# Shaping a nanobody against PTS sugar transporter subunit IIA

Target, PTS sugar transporter subunit IIA from Oscillospiraceae: MLNFMSKQIEIASPVSGTVVNLDQVNDAVFSGRSVGDGCAVIPEDPLICAPCDGKIIQIIETNHAFCILSDDGLEILVHIGLDTVQLKGEGFSRLKEEGEQVKTGDPVMKVDFSYLRQRGKEIVTPVLITNMDQVALMKIFKGKVRTAERLIKVKMK

Starting nanobody: QVQLQESGGGLVQAGGSLRLSCAASGRTSGITRMGWYRQAPGKERELVATINRVLLATYADSVRGRFTIARDNAKNTVYLQMNSLNPEDTAVYYCNARQYRKEGDGYDDYWGQGTQVTVSS

A model of the two together, with the target as the first chain:
Amino acid sequence: MLNFMSKQIEIASPVSGTVVNLDQVNDAVFSGRSVGDGCAVIPEDPLICAPCDGKIIQIIETNHAFCILSDDGLEILVHIGLDTVQLKGEGFSRLKEEGEQVKTGDPVMKVDFSYLRQRGKEIVTPVLITNMDQVALMKIFKGKVRTAERLIKVKMK
Amino acid sequence: QVQLQESGGGLVQAGGSLRLSCAASGRTSGITRMGWYRQAPGKERELVATINRVLLATYADSVRGRFTIARDNAKNTVYLQMNSLNPEDTAVYYCNARQYRKEGDGYDDYWGQGTQVTVSS
């Protein structure tokens, strides 16, 4: 008997940490879903990794965010900390370049979270689908998560 | 391909406001940047404002403080709120979308048909 094992698209956590609902993120741009929908992770590891297989289509010049176009057509944005554009790249070390193909778990950015905290930045890291018009159903897995462990399950429209 | 549909232009008195909208449709995955350019008669097309997927905006010096660009990623739509308009803002305003190529390197730029903004003194 074939269960309709429809290809469930999984977005992995870019980092080990604790999953947080976007409503708890202290930034109205994220909690209001202006950028996209998903969740956030409070990181416990300095390596921020690719949350999916795909192509890096953008790394912000200040290195605090990157976006991957997944092989399944989802645009996945990882925003490292809050208000971290203000650090102007300090505390971030780029490990990949725009246009590179990646696999889930590949390191993309190394982050000095102690430095971010010293500069007064919250380190909670939104993980968002920015093209939610493509998504029929989304489930977020709560609790503790490891890098590359499933974080968000998606059914496409 | 990407299609851009602009709206919101028109005639307005100096000191007035207008809000432009541009919706992208078609194969919209990979659009990294959207923006507005303008072209007055006899002049070159010039940048007005851009906005990326993390809602970071840039502005031409001539519009900074008066115009605000906004973007709704889920709708692939960009807006331009134009306040304190003066006659020098009179131009055709063009929506632009930059899409990273899925195959190969680089990007493609897509343009709307333009919408006329006329500011009378």
């Amino acid at each position: 008997m074939l269960n309709f094992m429809s290809k469930q698209i999984e977005i992995a956590s870019p980092v080990s940490g604790t999953v947080v609902n976007l409503d708890q993120v202290n930034d109205a741009v994220f909690s209001g879903r202006s950028v996209g929908d998903g969740c956030a992770v409070i990181p416990e590891d300095p390596l921020i990794c690719a949350p999916c297989d795909g192509k890096i289509i953008q790394i912000i010049e200040t290195n605090h965010a990157f976006c991957i176009l997944s092989d399944d057509g989802l645009e996945i944005l990882v925003h490292i900390g809050l208000d971290t554009v203000q650090l102007k790249g300090e505390g971030f070390s780029r490990l990949k370049e725009e246009g590179e193909q990646v696999k889930t778990g590949d390191p993309v950015m190394k982050v000095d979270f102690s430095y971010l905290r010293q500069r007064g930045k919250e380190i909670v890291t939104p993980v968002l689908i920015t093209n939610m018009d493509q998504v029929a159903l989304m489930k977020i897995f709560k609790g503790k998560v490891r890098t590359a462990e499933r974080l968000i399950k998606v059914k496409m429209k | 391909q990407v299609q851009l549909q602009e709206s919101g232009g028109g005639l307005v008195q100096a000191g007035g406001s207008l809000r432009l909208s541009c919706a992208a449709s078609g194969r919209t995955s990979g659009i990294t940047r959207m923006g507005w350019y303008r072209q007055a008669p006899g002049k070159e097309r010039e940048l007005v404002a851009t906005i990326n997927r993390v809602l970071l905006a840039t502005y031409a010096d001539s519009v900074r403080g008066r115009f605000t660009i906004a973007r709704d990623n889920a709708k692939n739509t960009v807006y331009l709120q134009m306040n304190s308009l003066n006659p020098e803002d009179t131009a055709v305003y063009y929506c632009n979308a930059r899409q990273y190529r899925k195959e190969g390197d680089g990007y493609d730029d897509y343009w709307g048909q333009g919408t006329q903004v006329t500011v009378s003194s």

The site spans target strands and neighbouring loops and helices. It mixes nonpolar residues, including Ile57, Ile60, Cys67, Leu69 and Leu77, with polar and charged ones such as Lys55, Gln58, Glu75 and Glu98.

All structures and binding outcomes here are computed predictions, not measurements. Each mutant is compared with the reference, the best design so far. The first reference is the starting nanobody, which has no reliable modelled position on the target. Residues are numbered sequentially along each chain, not by an antibody scheme.

## 1. N52D

What happens when aspartate replaces the binder's Asn52 in CDR2?

Prediction: N52D is predicted to be beneficial. The nanobody now takes up a defined position, with Asp52 hydrogen-bonding to target Gln58. A carboxylate is a good acceptor for a glutamine amide, which may help locate the loop. This mutant becomes the reference.

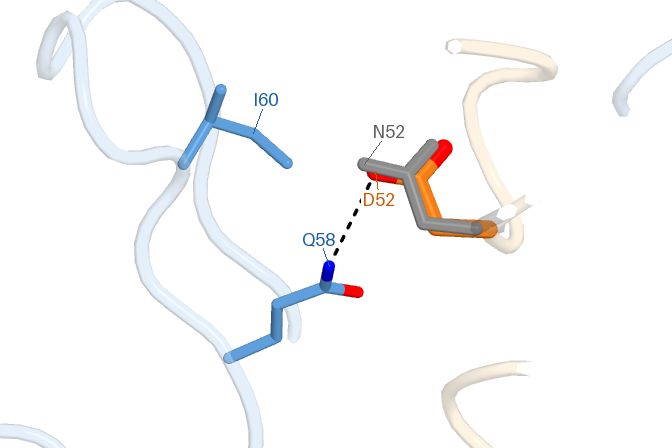
N52D, with the old side chain in gray, the new one in orange, and target Gln58 and Ile60 in blue. Each close-up shows one of several predicted models, with close polar atoms joined by dashes; the discussion ignores those that don't recur across predictions.

## 2. D52E

What if that aspartate is lengthened to glutamate?

Prediction: D52E is predicted to be strongly beneficial and is carried forward. Glu52 keeps the hydrogen bond to target Gln58 and also rests against target Ile60. Elsewhere, binder Tyr100 gains contact with target Glu98, while binder Asn76 loses a hydrogen bond to target Asp133. The extra methylene probably gives the polar group a more comfortable reach.

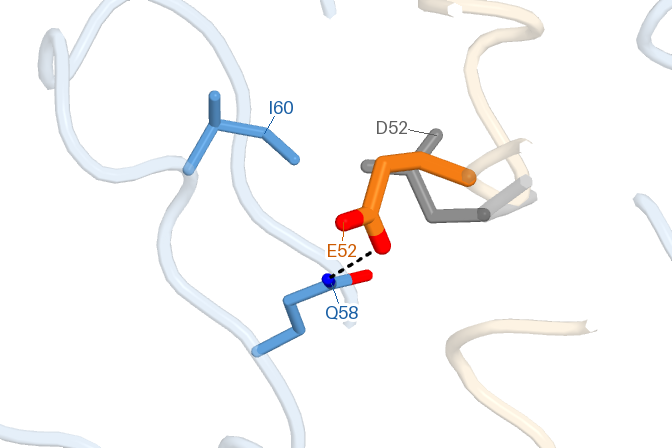
D52E beside target Gln58 and Ile60.

## 3. E103F

How does phenylalanine fare in place of the binder's Glu103 in CDR3?

Prediction: E103F is predicted to be strongly deleterious, so Glu103 stays. Either side chain only grazes target Lys55, but binder Tyr100 and Tyr107 both lose their contacts with target Glu98. The local contact does not explain the result; the aromatic ring may alter how CDR3 sits.

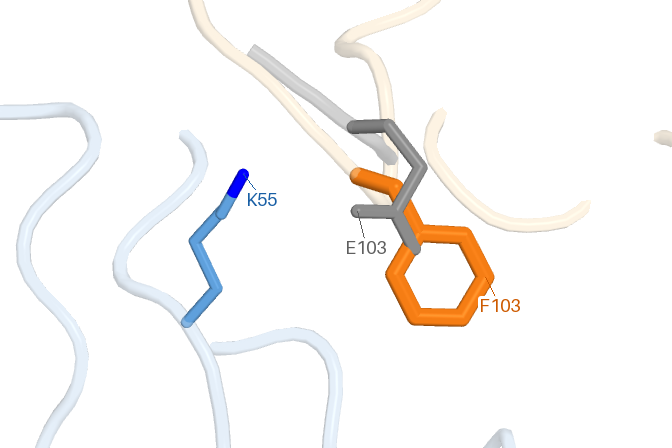
E103F near target Lys55.

## 4. G30L

What comes of changing the binder's Gly30, in CDR1, to leucine?

Prediction: A strongly deleterious effect is predicted for G30L, and the reference stands. Leu30 retains the backbone hydrogen bond to target Glu75 and adds packing against that residue and target Leu69. Other contacts appear too, including a salt bridge from binder Asp105 to target Lys55. However, binder Thr32, Leu55 and Tyr100 part from target Ile57, Ser34 and Glu98, respectively. The added bulk seems to shift the interface, at a cost the new contacts do not repay.

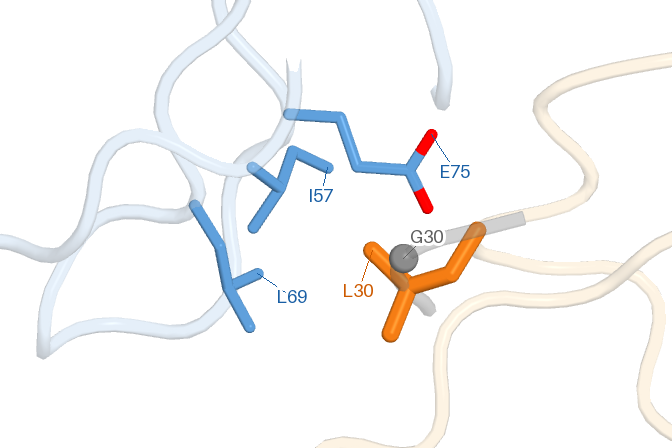
G30L with target Ile57, Leu69 and Glu75.

## 5. E52M

How does methionine compare with the binder's Glu52?

Prediction: E52M is predicted to be strongly deleterious. Where glutamate engages target Gln58 and Ile60, methionine leaves the nanobody without a dependable placement. The two are similar in length, which suggests that polarity matters here. Glu52 is retained.

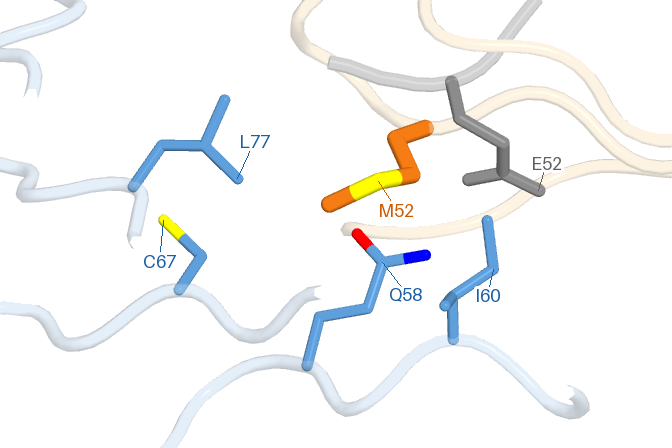
E52M among target Gln58, Ile60, Cys67 and Leu77.

## 6. T32N

What does asparagine do in place of the binder's Thr32 in CDR1?

Prediction: T32N is predicted to be strongly deleterious and is dropped. Threonine lies against target Ile57 and Gln58. Asparagine keeps the Gln58 contact but trades packing on Ile57 for a hydrogen bond to its backbone, and binder Tyr100 leaves target Glu98. The new bond apparently cannot replace the fit of threonine's branched side chain.

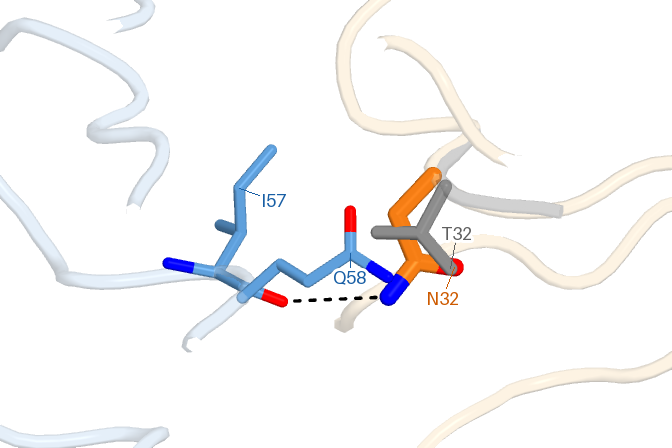
T32N next to target Ile57 and Gln58.

## 7. S29L

What if the binder's Ser29, also in CDR1, becomes leucine?

Prediction: S29L is predicted to be beneficial, giving a new reference. Serine contacts only target Leu69, whereas leucine also reaches target Gly73 and Glu75. Binder Arg53 additionally settles against target Leu77. A nonpolar side chain plausibly suits the surface around Leu69 better than a hydroxyl does.

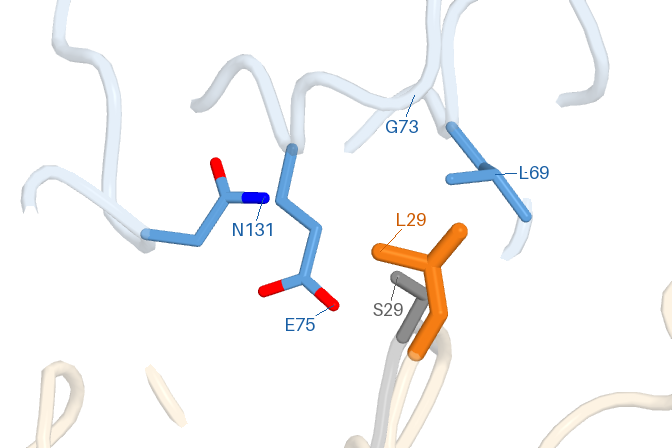
S29L with target Leu69, Gly73, Glu75 and Asn131.

## 8. Y107D

What follows from swapping the binder's Tyr107, in CDR3, for aspartate?

Prediction: Y107D is predicted to be deleterious, and tyrosine stays. The hydrogen bond to target Glu98 disappears, and Asp107 finds no lasting partner. Binder Arg101 and Gly104 also lose their backbone hydrogen bonds to target Lys55. Aspartate is probably too short, and its charge may be repelled by Glu98.

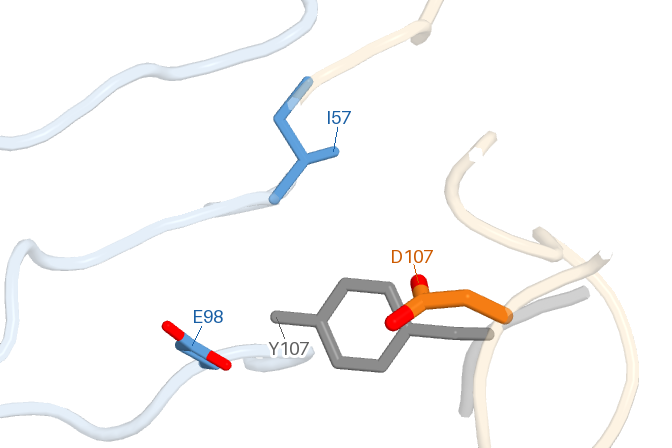
Y107D near target Ile57 and Glu98.

## 9. K102V

What is the effect of valine at the binder's Lys102 in CDR3?

Prediction: K102V is predicted to be neutral, leaving the reference unchanged. Both residues hydrogen-bond to target Lys55 through their backbone, which may explain the tolerance. Valine adds contact with target Leu69, to no evident advantage.

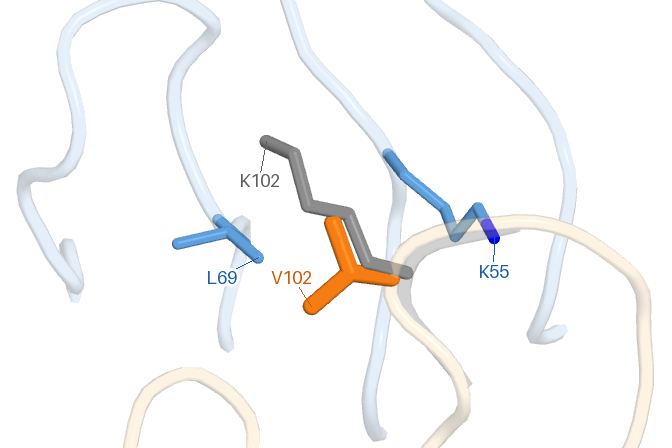
K102V beside target Lys55 and Leu69.

## 10. V54D

How does the design respond to aspartate at the binder's Val54 in CDR2?

Prediction: V54D is predicted to be deleterious and is not kept. Valine nestles against target Ile60 and Leu77. Aspartate keeps Leu77, meets target His79 and hydrogen-bonds to target His64, but gives up Ile60. Binder Arg53 also loses target Leu77. Placing a charge on this nonpolar patch likely costs more than the hydrogen bond returns.

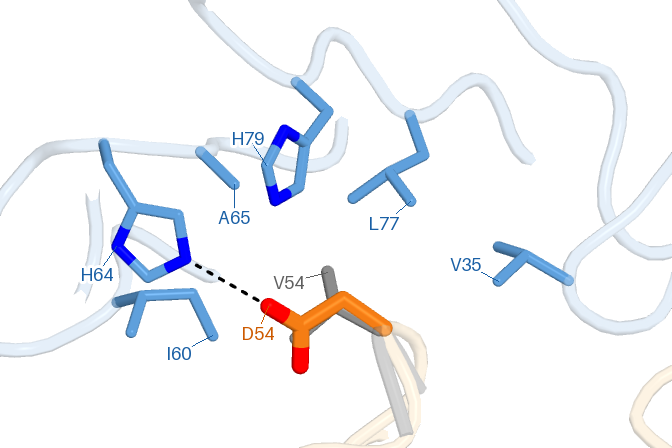
V54D among target Ile60, His64, Leu77 and His79.

## 11. T32P

What happens with proline at the binder's Thr32?

Prediction: The predicted effect of T32P is deleterious, so threonine remains. Proline touches target Gln58 but not Ile57. Binder Leu29 gains contact with target Asn131, and binder Tyr107 bonds to the target's Ile57 backbone. Meanwhile, binder Arg53 loses its hydrogen bond to target Thr130, and binder Tyr100 leaves target Glu98 and Gly99. Both replacements for Thr32 forfeit its packing against Ile57, suggesting that this contact matters.

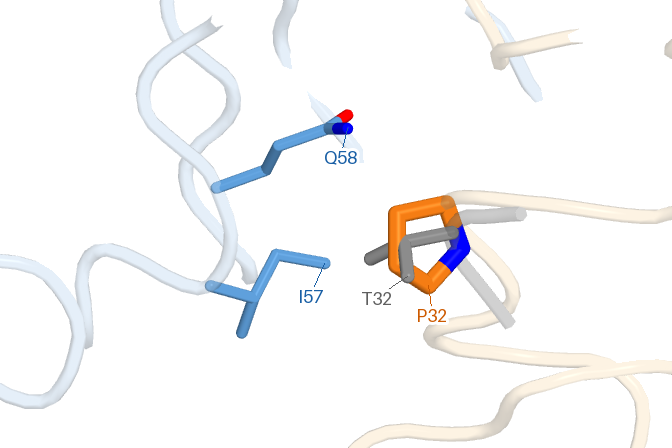
T32P with target Ile57 and Gln58.

## 12. R53L

What if leucine replaces the binder's Arg53 in CDR2?

Prediction: R53L is predicted to be beneficial and joins the reference. Arginine forms a salt bridge with target Glu75, hydrogen-bonds to target Thr130, and lies against that residue and target Leu77. Leucine simply packs against target Cys67 and Thr130. A compact hydrophobic group may fit better here, and it avoids the cost of stripping water from a charge.

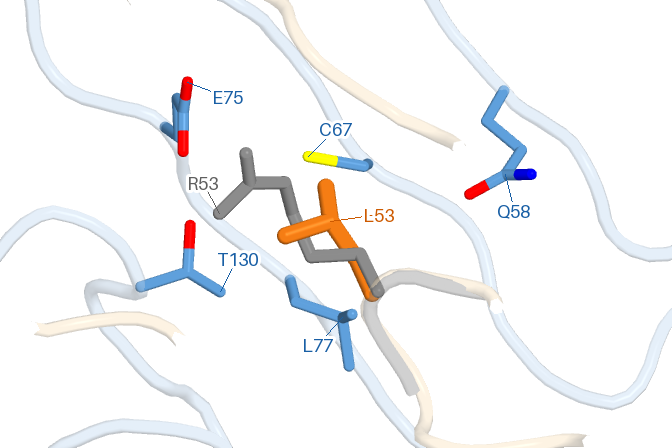
R53L among target Cys67, Glu75, Leu77 and Thr130.

## 13. L29P

How does proline compare with the binder's Leu29?

Prediction: L29P is predicted to be beneficial, and this mutant becomes the reference. Leucine's packing against target Leu69, Gly73 and Glu75 gives way to glancing contacts with those residues and target Asn131. Binder Val54 also loses contact with target His79. The contacts do not explain the gain; proline may hold CDR1 in a suitable shape.

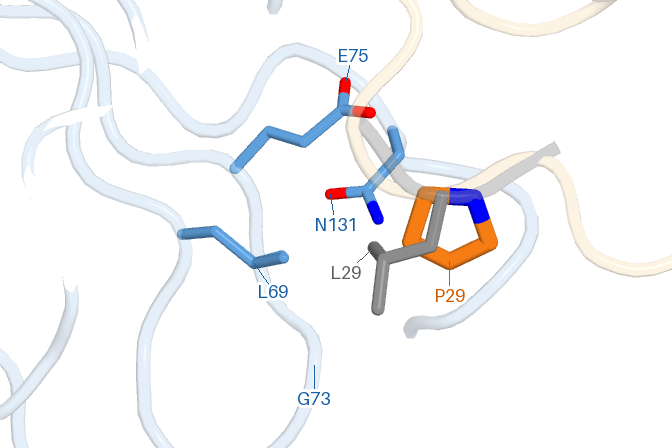
L29P near target Leu69, Gly73, Glu75 and Asn131.

## 14. Y100R

What does arginine do in place of the binder's Tyr100 in CDR3?

Prediction: Y100R is predicted to be strongly deleterious and is set aside. Tyrosine lies against target Lys55, Ile57 and Gly99. Arginine keeps the first two, bonds to the Ile57 backbone and forms a salt bridge with target Glu98. Yet in CDR2, binder Leu53, Leu55 and Leu56 lose target Thr130, Ser34 and Val85, respectively. The new polar contacts may draw the nanobody away from that packing.

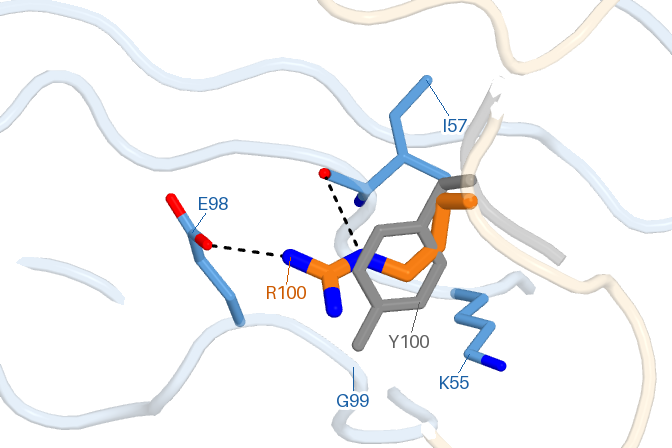
Y100R with target Lys55, Ile57, Glu98 and Gly99.

## 15. E52K

What happens when lysine reverses the charge of the binder's Glu52?

Prediction: E52K is predicted to be neutral, so the reference keeps glutamate. Lysine gives up the hydrogen bond to target Gln58 and only brushes that residue and target Ile60. Binder Asn76 regains its bond to target Asp133, perhaps compensating. At least in this reference, a long side chain with a polar tip appears to suffice, whichever charge it carries.

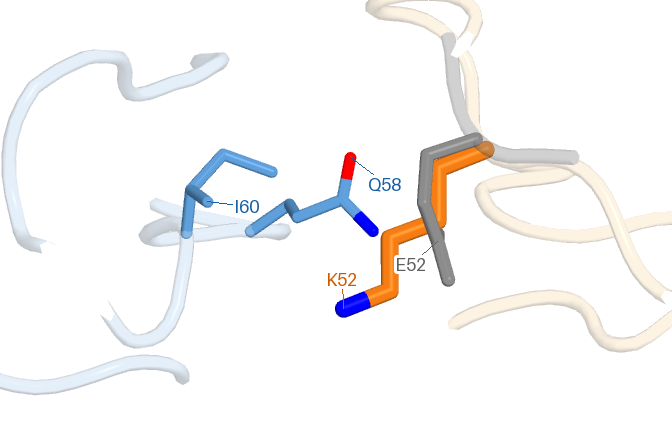
E52K beside target Gln58 and Ile60.

## 16. G30Y

How does tyrosine fare at the binder's Gly30?

Prediction: G30Y is predicted to be strongly deleterious, and glycine stays. Gly30 hydrogen-bonds through its backbone to target Glu75, whereas the mutant cannot be placed on the target with confidence. Together with G30L, this suggests that the position lacks room for bulk or needs glycine's backbone freedom.

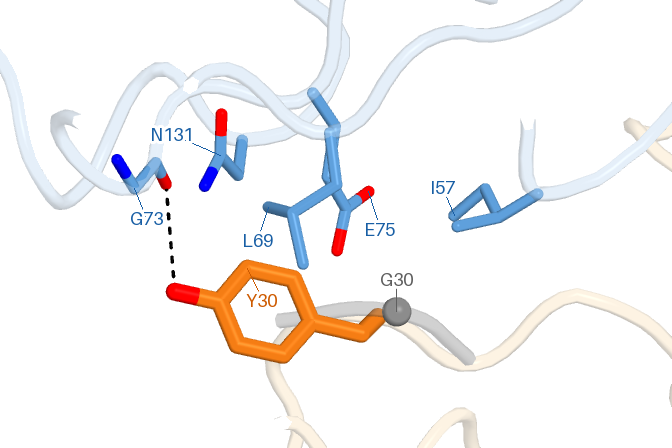
G30Y among target Ile57, Leu69, Gly73, Glu75 and Asn131.

## Which design comes out best?

The best design is the mutant from trial 13, which differs from the start by S29P, N52E and R53L. It is predicted to be far better than the starting nanobody, and its interface is modelled with confidence.

Final nanobody: QVQLQESGGGLVQAGGSLRLSCAASGRTPGITRMGWYRQAPGKERELVATIELVLLATYADSVRGRFTIARDNAKNTVYLQMNSLNPEDTAVYYCNARQYRKEGDGYDDYWGQGTQVTVSS

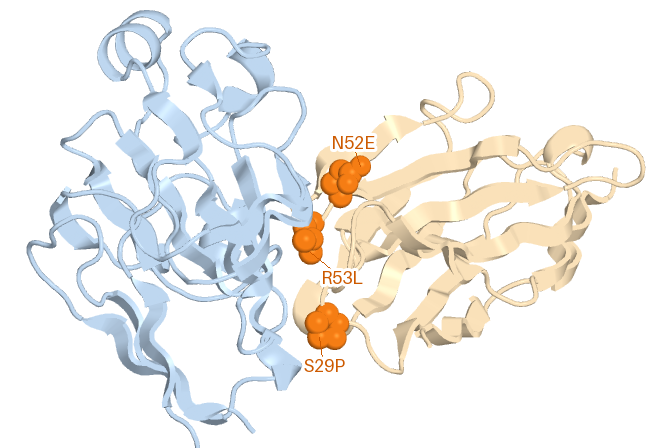
The final complex, with the target in pale blue, the binder in pale orange and the side chains that differ from the start as orange spheres.

## What does this target want from a binder?

In CDR2, the predictions favor a long polar residue at position 52 followed by a hydrophobic run. Binder Glu52 bonds to target Gln58; lysine is tolerated in a later reference, while methionine fails in an earlier one. Binder Leu53 covers target Cys67 and Thr130, and binder Val54 covers target Ile60 and Leu77. Binder Leu55, Leu56 and framework Asn73 extend the interface to target Ser34, Val35 and Val85, though no edit tests them.

In CDR1, they favor proline at 29, glycine at 30 with its backbone bond to target Glu75, and threonine at 32 against target Ile57 and Gln58. In CDR3, they favor tyrosine at 100 for packing and at 107 for a hydrogen bond to target Glu98. The backbones of binder Arg101, Lys102 and Gly104 hold target Lys55, and position 102 accepts valine too.

The predictions disfavor bulk at binder position 30, asparagine or proline at 32, phenylalanine at 103, arginine at 53 or 100, and aspartate at 54 or 107. An added hydrogen bond or salt bridge is a poor guide by itself, since several mutants gain one, lose existing packing and are predicted to be worse.